The target is a Cyanovirin-N domain-containing protein from Aspergillaceae.

Target sequence: MNATNGLYIEQHPCDTYLVGFCQRREGGWNKSKLRLDSCLGDNGGRFEWGGTEFTEQASNIKFNPEEGAGRNPILRADLRDSAGNYLRNRDVNLAERINNYDGDLQFHW

Starting binder sequence: QKHKAAKSGALQRLLDEAEQKLIQILNEEEIREVAQKLQQLSEEEFAEWLKEQMAKKGLKFKKAD

A model of the two together, with the target as the first chain:
């Protein structure tokens, strides 16, 4: 996630927001907030880009802003599968489809 | 009700402006600390912490008093 720092999540009962401090192309930081449920869903217990409303299907939502050697922003949760069972510790690298566009966090395909 | 919301909104805008000013001169590690405090502190506690950080960086918005 280019020129972005201080990533964290804000959790609400039906919403999870990604918040970060994004640099603009001309410089300077902007505090940007993106509702993850607008671009992430739960498909059979797996995070799905382009889906929606994963939060209502999740429990134990966690976030590591800089995980591993790649320092990747990893979102984790237990996600309900089609049978209603929670698959534990599902993950997604938010950098796969979210980036900083001139100071704003945005979902992209 | 309405008057209280308006005062709260004006205060929040001042805090957002102060936060925006501070973050312009912070390094990445300091930005991570701001994010940490935003998660840990109440709005009032964060406002006090923010004022303290600004003073440490030589930024004063109300010292012209």
């Amino acid at each position: 996630m280019n020129a972005t720092n201080g990533l964290y999540i804000e959790q609400h009962p039906c919403d999870t927001y990604l918040v970060g401090f994004c640099q603009r192309r001309e410089g300077g930081w902007n505090k940007s907030k993106l509702r993850l449920d607008s671009c992430l869903g739960d498909n059979g217990g797996r995070f799905e880009w382009g889906g929606t409303e994963f939060t209502e299907q999740a429990s134990n939502i966690k976030f590591n802003p800089e995980e591993g050697a790649g320092r990747n922003p990893i979102l984790r949760a237990d996600l309900r599968d089609s049978a209603g069972n929670y698959l534990r510790n599902r993950d997604v690298n938010l950098a796969e489809r979210i980036n900083n566009y001139d100071g704003d966090l945005q979902f992209h395909w | 009700q309405k008057h209280k919301a308006a005062k709260s909104g004006a205060l929040q805008r001042l805090l957002d402006e102060a936060e925006q000013k501070l973050i312009q001169i912070l390094n990445e590690e300091e930005i991570r600390e701001v994010a940490q405090k935003l998660q840990q502190l109440s709005e009032e506690e964060f406002a006090e912490w923010l004022k303290e950080q600004m003073a440490k960086k030589g930024l004063k918005f109300k010292k012209a008093d």

Every structure and every change in binding described here is a computed prediction, not a measurement.

## Variant 1: Q39L

The binder is changed by Q39L, and predicted binding weakens. Gln39, in the binder's second helix, rests against target Tyr8, and leucine does the same. The contacts therefore do not explain the loss. The starting design remains the best design so far.

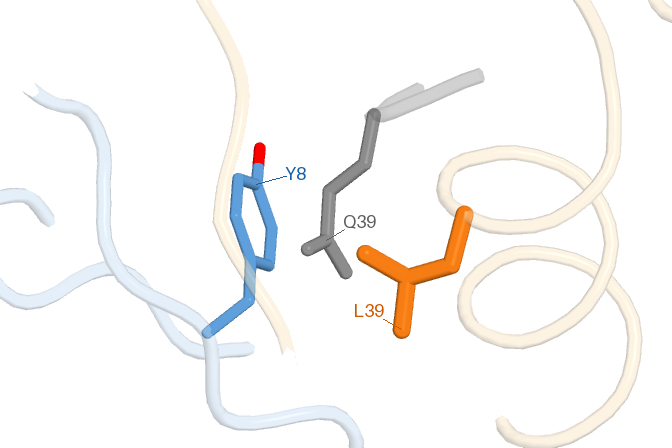
Q39L beside target Tyr8, with the old side chain in gray, the new one in orange and the target in blue. In every panel, a dashed line is a polar contact in that particular model; the text counts only contacts that most of the models share.

## Variant 2: I23L

Bearing the I23L substitution, the binder is predicted to bind less strongly. Ile23, in the first helix, lies against the aromatic rings of target Phe21 and Trp29. The leucine variant cannot be placed reliably. Since the two side chains are isomers, shape probably matters here as well as hydrophobicity.

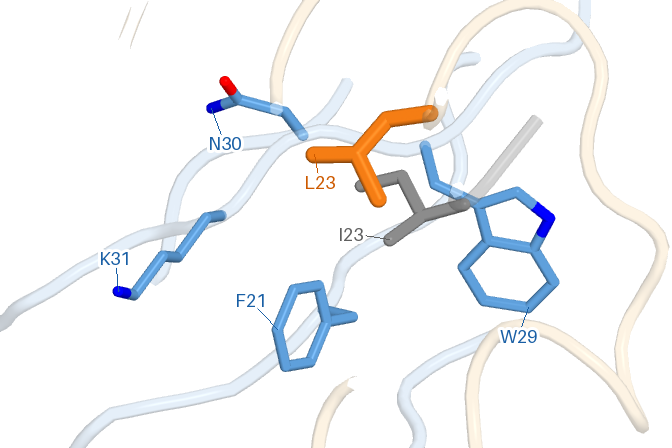
I23L with target Phe21, Trp29, Asn30 and Lys31.

## Variant 3: E19Y

With E19Y in place, the binder is expected to fall far short of the best design so far. Glu19, in the first helix, lies along target Lys31 and forms a salt bridge with it. The variant's pose is uncertain, but tyrosine lacks the negative charge, and its ring may be hard to accommodate.

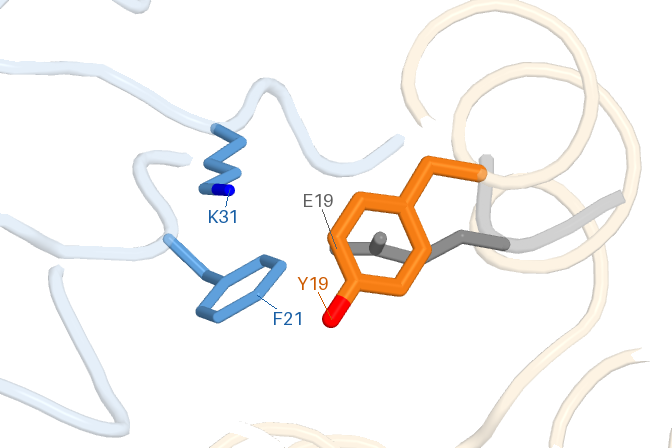
E19Y with target Phe21 and Lys31.

## Variant 4: I31M

The I31M substitution impairs predicted binding. Ile31, in the second helix, nestles against target Asn5, Phe21 and Trp29. No dependable arrangement emerges for methionine, whose longer, more flexible chain may fit this patch less well than compact isoleucine.

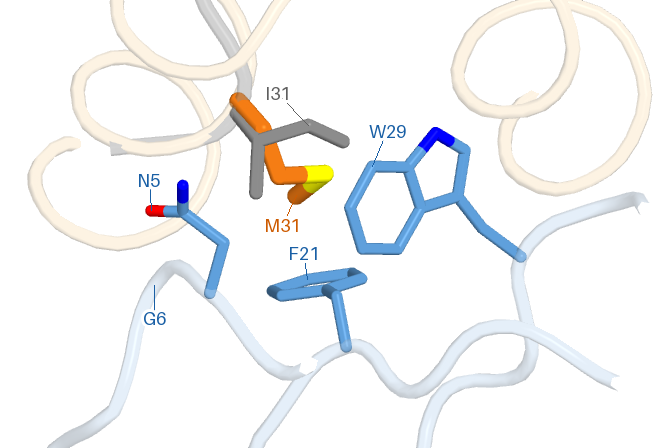
I31M laid onto the earlier design's pose, with target Asn5, Gly6, Phe21 and Trp29.

## Variant 5: Q24L

Carrying Q24L, the binder has a lower computed affinity. Gln24, in the first helix, hydrogen-bonds to the backbone of target Trp29. A leucine side chain cannot make that bond and only grazes target Arg24, Gly28 and Trp29, which seems too little to compensate.

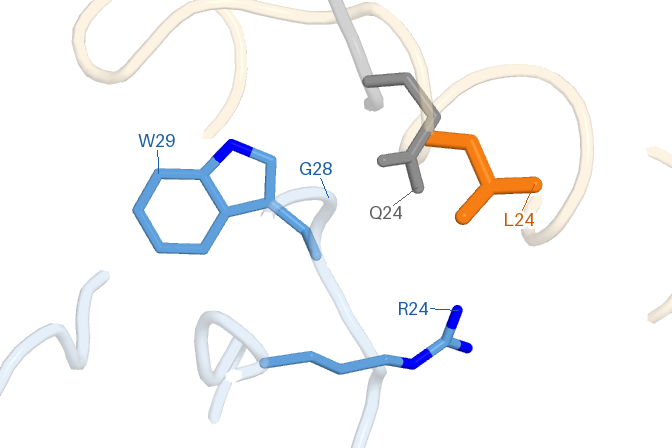
Q24L with target Arg24, Gly28 and Trp29.

## Variant 6: L38I

With L38I in place, the binder is predicted to outbind the starting design. Leu38, in the second helix, touches target Tyr8 and Phe21. Isoleucine keeps only Tyr8, and binder Val34 also loses contact with Phe21. These losses do not explain the gain, though branching nearer the backbone might give a better fit against Tyr8. L38I is carried forward.

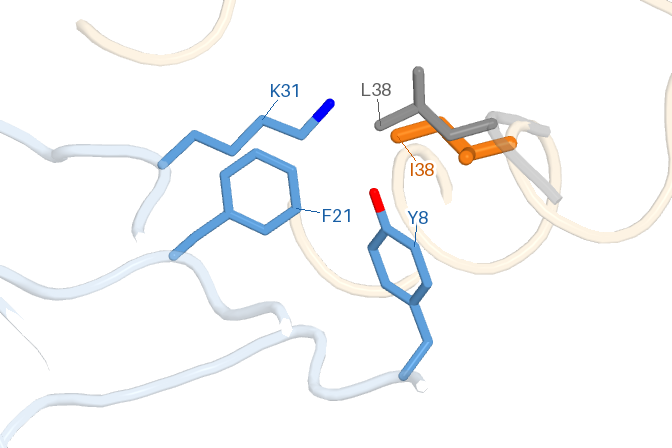
L38I with target Tyr8, Phe21 and Lys31.

## Variant 7: I38F

The binder is changed by I38F, and a large drop in predicted binding follows. Binder Ile38 sits against target Tyr8, whereas the phenylalanine variant has no trustworthy placement. Aromatic rings often stack well, but this one is plausibly too bulky for the space. Isoleucine stays.

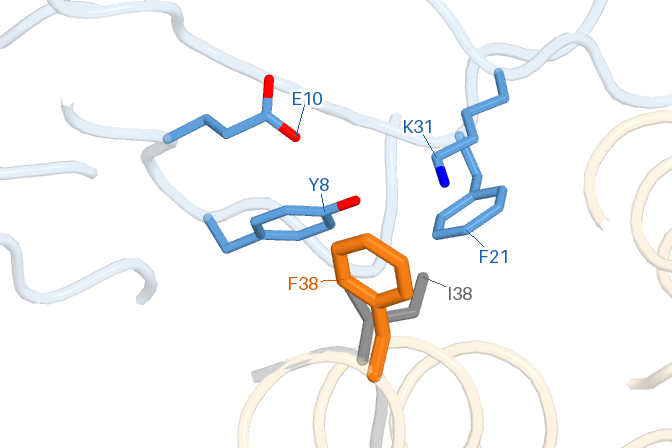
I38F with target Tyr8, Glu10, Phe21 and Lys31.

## Variant 8: E19P

Bearing E19P, the binder is expected to bind far less strongly. Proline cannot reproduce the salt bridge from Glu19 to target Lys31, and the resulting pose is unreliable. Proline also lacks the backbone amide hydrogen needed within a helix, so it may distort the first helix as well.

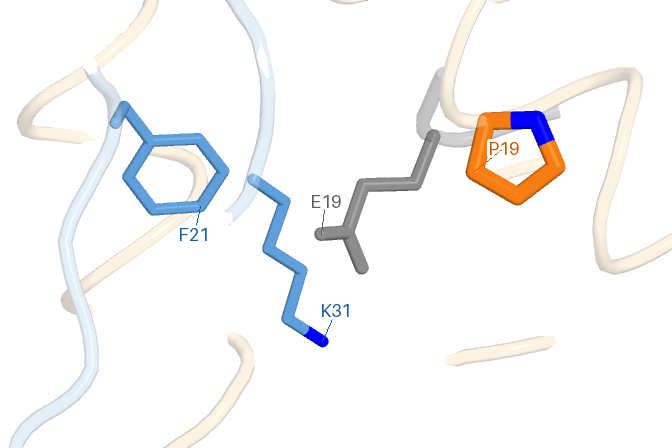
E19P with target Phe21 and Lys31.

## Variant 9: E19Q

With E19Q in place, the binder is predicted to underperform the best design so far. Glutamine still lies against target Lys31 but forms no salt bridge, and a bridge between binder Arg32 and target Glu66 also disappears. Because glutamine is nearly the same size as glutamate, the comparison suggests that the charge itself matters.

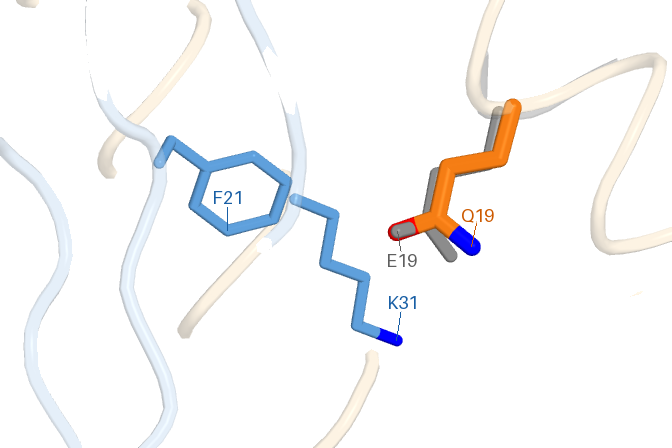
E19Q with target Phe21 and Lys31.

## Variant 10: I25F

The I25F substitution enhances predicted binding. Neither isoleucine nor phenylalanine makes lasting contact with the target from this first-helix position, and the backbone of binder Glu28 loses a hydrogen bond to target Asn5. The contacts leave the gain unexplained, although an effect on the binder's own fold is possible. I25F joins L38I in the best design so far.

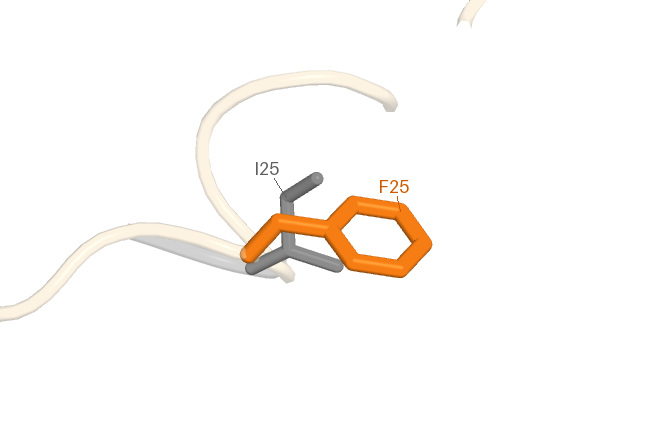
I25F, with no target residue near enough to be drawn.

## Variant 11: K4Y

Bearing K4Y, the binder is predicted to bind more strongly. Lys4, in the binder's N-terminal loop, has no persistent partner on the target. Tyr4 leans against target His12, and its backbone hydrogen-bonds to that of target Gln11. Binder Gln1 also gains contact with target Ile9 and Gln11, including a hydrogen bond to the latter.

The ring may anchor an otherwise loose terminus along this target strand, extending the interface beyond the helices. K4Y is kept alongside I25F and L38I.

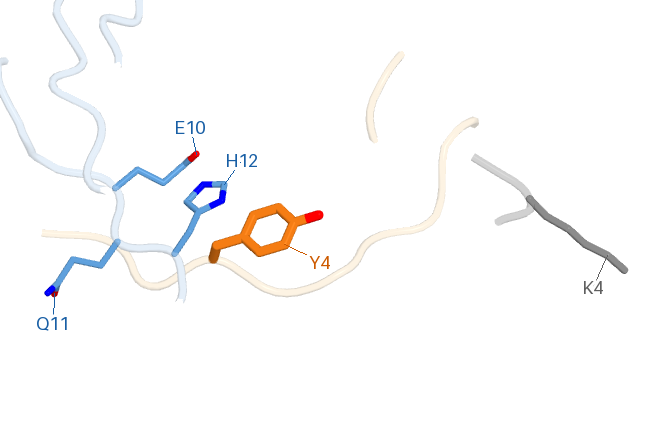
K4Y with target Glu10, Gln11 and His12, the old binder laid onto the new pose.

## Variant 12: Q24G

With Q24G in place, the binder is expected to trail the best design so far. Glycine gives up the hydrogen bond to the backbone of target Trp29 and makes no stable contact of its own, though binder Lys2 gains a salt bridge with target Glu10. Leucine and glycine differ greatly yet both fare worse than glutamine, which points to the missing hydrogen bond as a shared cause.

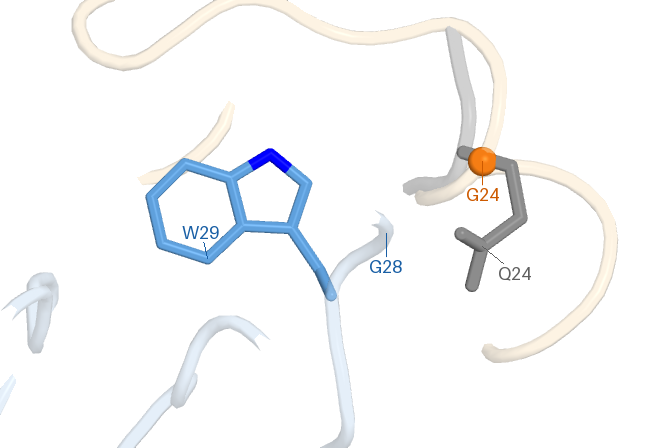
Q24G with target Gly28 and Trp29.

## Variant 13: E19I

The binder is changed by E19I, and computed binding declines. In the best design so far, Glu19 touches target Phe21 as well as pairing with Lys31. Isoleucine retains only the Phe21 contact.

Neighbouring residues adjust: binder Asp16 takes up a salt bridge with target Lys31, binder Gln20 bonds to that lysine's backbone, and binder Ile23 reaches target Asn30. Meanwhile, binder Gln1 loses its hold on target Gln11 and Ile61. The new contacts apparently do not repay the losses.

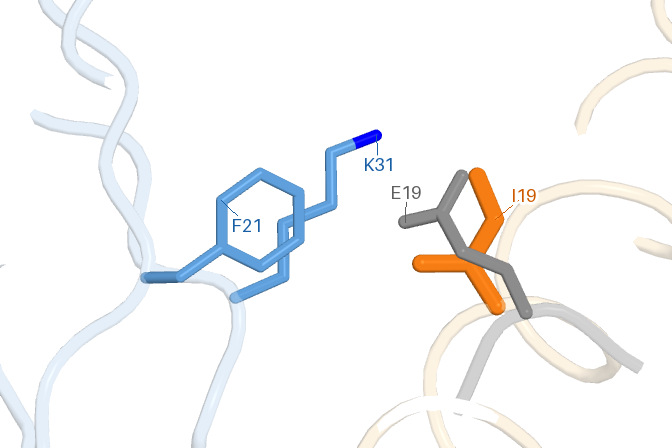
E19I with target Phe21 and Lys31.

## Variant 14: Q1W

Carrying Q1W, the binder has a lower predicted affinity. Gln1 lies against target Ile9 and Gln11 and hydrogen-bonds to Gln11 and the backbone of Ile61. Tryptophan finds no lasting contact. Binder Lys2 also loses its contact with target Tyr8 and its backbone pairing with Ile9 and Gln11, suggesting that glutamine helps pin the terminus to the strand.

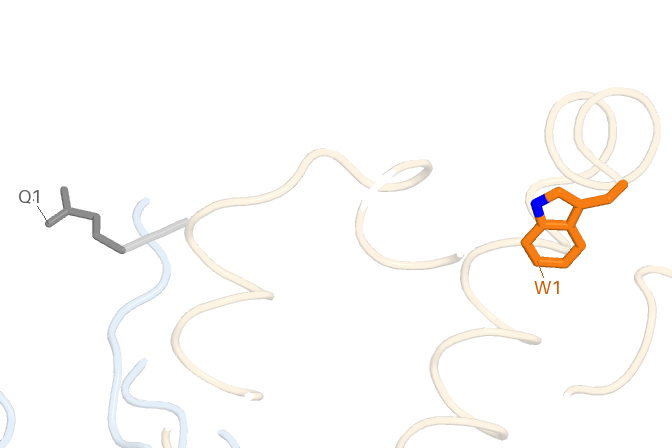
Q1W, the old binder laid onto the new pose, with no target residue near enough to be drawn.

## Variant 15: I23L

With I23L now added to K4Y, I25F and L38I, the binder is predicted to underperform the best design so far. Leucine keeps the contact with target Phe21 but loses Trp29. Binder Glu19 parts from Phe21, and the backbone of binder Leu26 loses its hydrogen bond to Trp29.

Elsewhere, binder Glu28 trades packing against target Asn5 for a backbone hydrogen bond, and binder Lys2 gains a salt bridge with target Glu10. Isoleucine's shape seems better suited to meeting both aromatic rings at once.

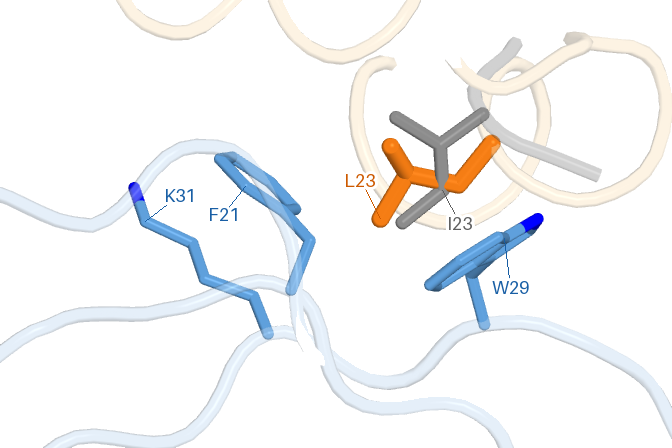
I23L with target Phe21, Trp29 and Lys31.

## Variant 16: E28T

The E28T substitution has essentially no net effect on predicted binding. Glutamate and threonine both rest against target Asn5 and Trp29 from this second-helix position, so the negative charge appears dispensable here. The substitution is not carried forward.

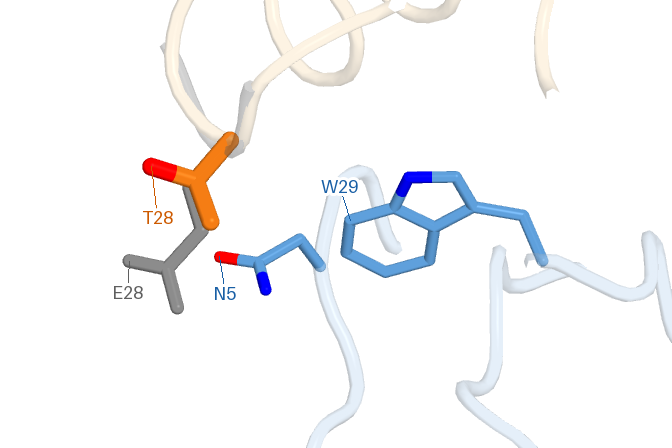
E28T with target Asn5 and Trp29.

## Variant 17: K2R

Bearing K2R, the binder is expected to bind with about the same strength. Like lysine, arginine touches target Tyr8 and pairs through its backbone with Ile9 and Gln11. It adds packing and a salt bridge with target Glu10 to no evident benefit, perhaps because water competes for the charged groups. Lys2 stays.

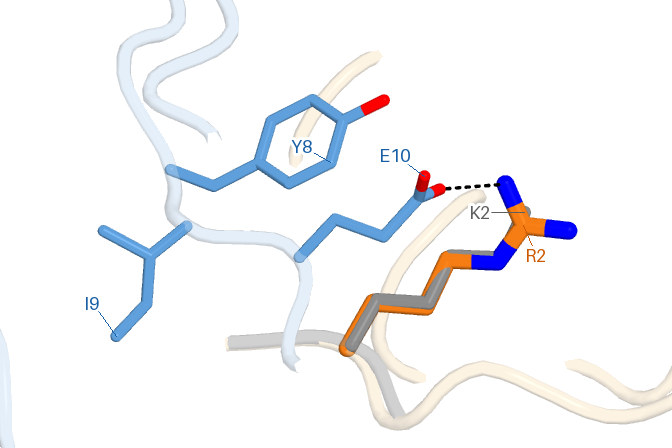
K2R with target Tyr8, Ile9 and Glu10.

## What the target wants from a binder

The best design overall carries K4Y, I25F and L38I. It is predicted to bind far better than the start, and its interface is modelled with confidence.

Final binder sequence: QKHYAAKSGALQRLLDEAEQKLIQFLNEEEIREVAQKIQQLSEEEFAEWLKEQMAKKGLKFKKAD

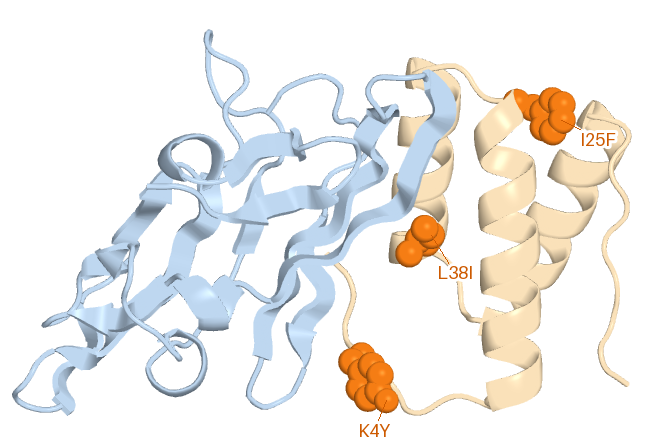
The whole final complex, with the target in pale blue, the binder in pale orange and the side chains that differ from the start as orange spheres.

The predictions favor compact, branched hydrophobic side chains against the target's aromatic residues: binder Ile23 and Ile31 on Phe21 and Trp29, and binder Ile38 on Tyr8. Even leucine does less well at 23 and 38. Methionine is disfavored at 31, and phenylalanine strongly so at 38.

Around that core, they favor specific polar partners. Binder Glu19 supplies a negative charge for target Lys31, and all the neutral replacements tried are best avoided, especially tyrosine and proline. Position 24 appears to need a side chain that can hydrogen-bond to the backbone of target Trp29, and position 39 prefers glutamine to leucine.

At the binder's N-terminus, the predictions favor backbone pairing with target Ile9 and Gln11, with tyrosine at 4 against target His12 and glutamine rather than tryptophan at 1. Arginine at 2 and threonine at 28 are tolerated. Phenylalanine is favored over isoleucine at 25, for reasons the contacts do not reveal.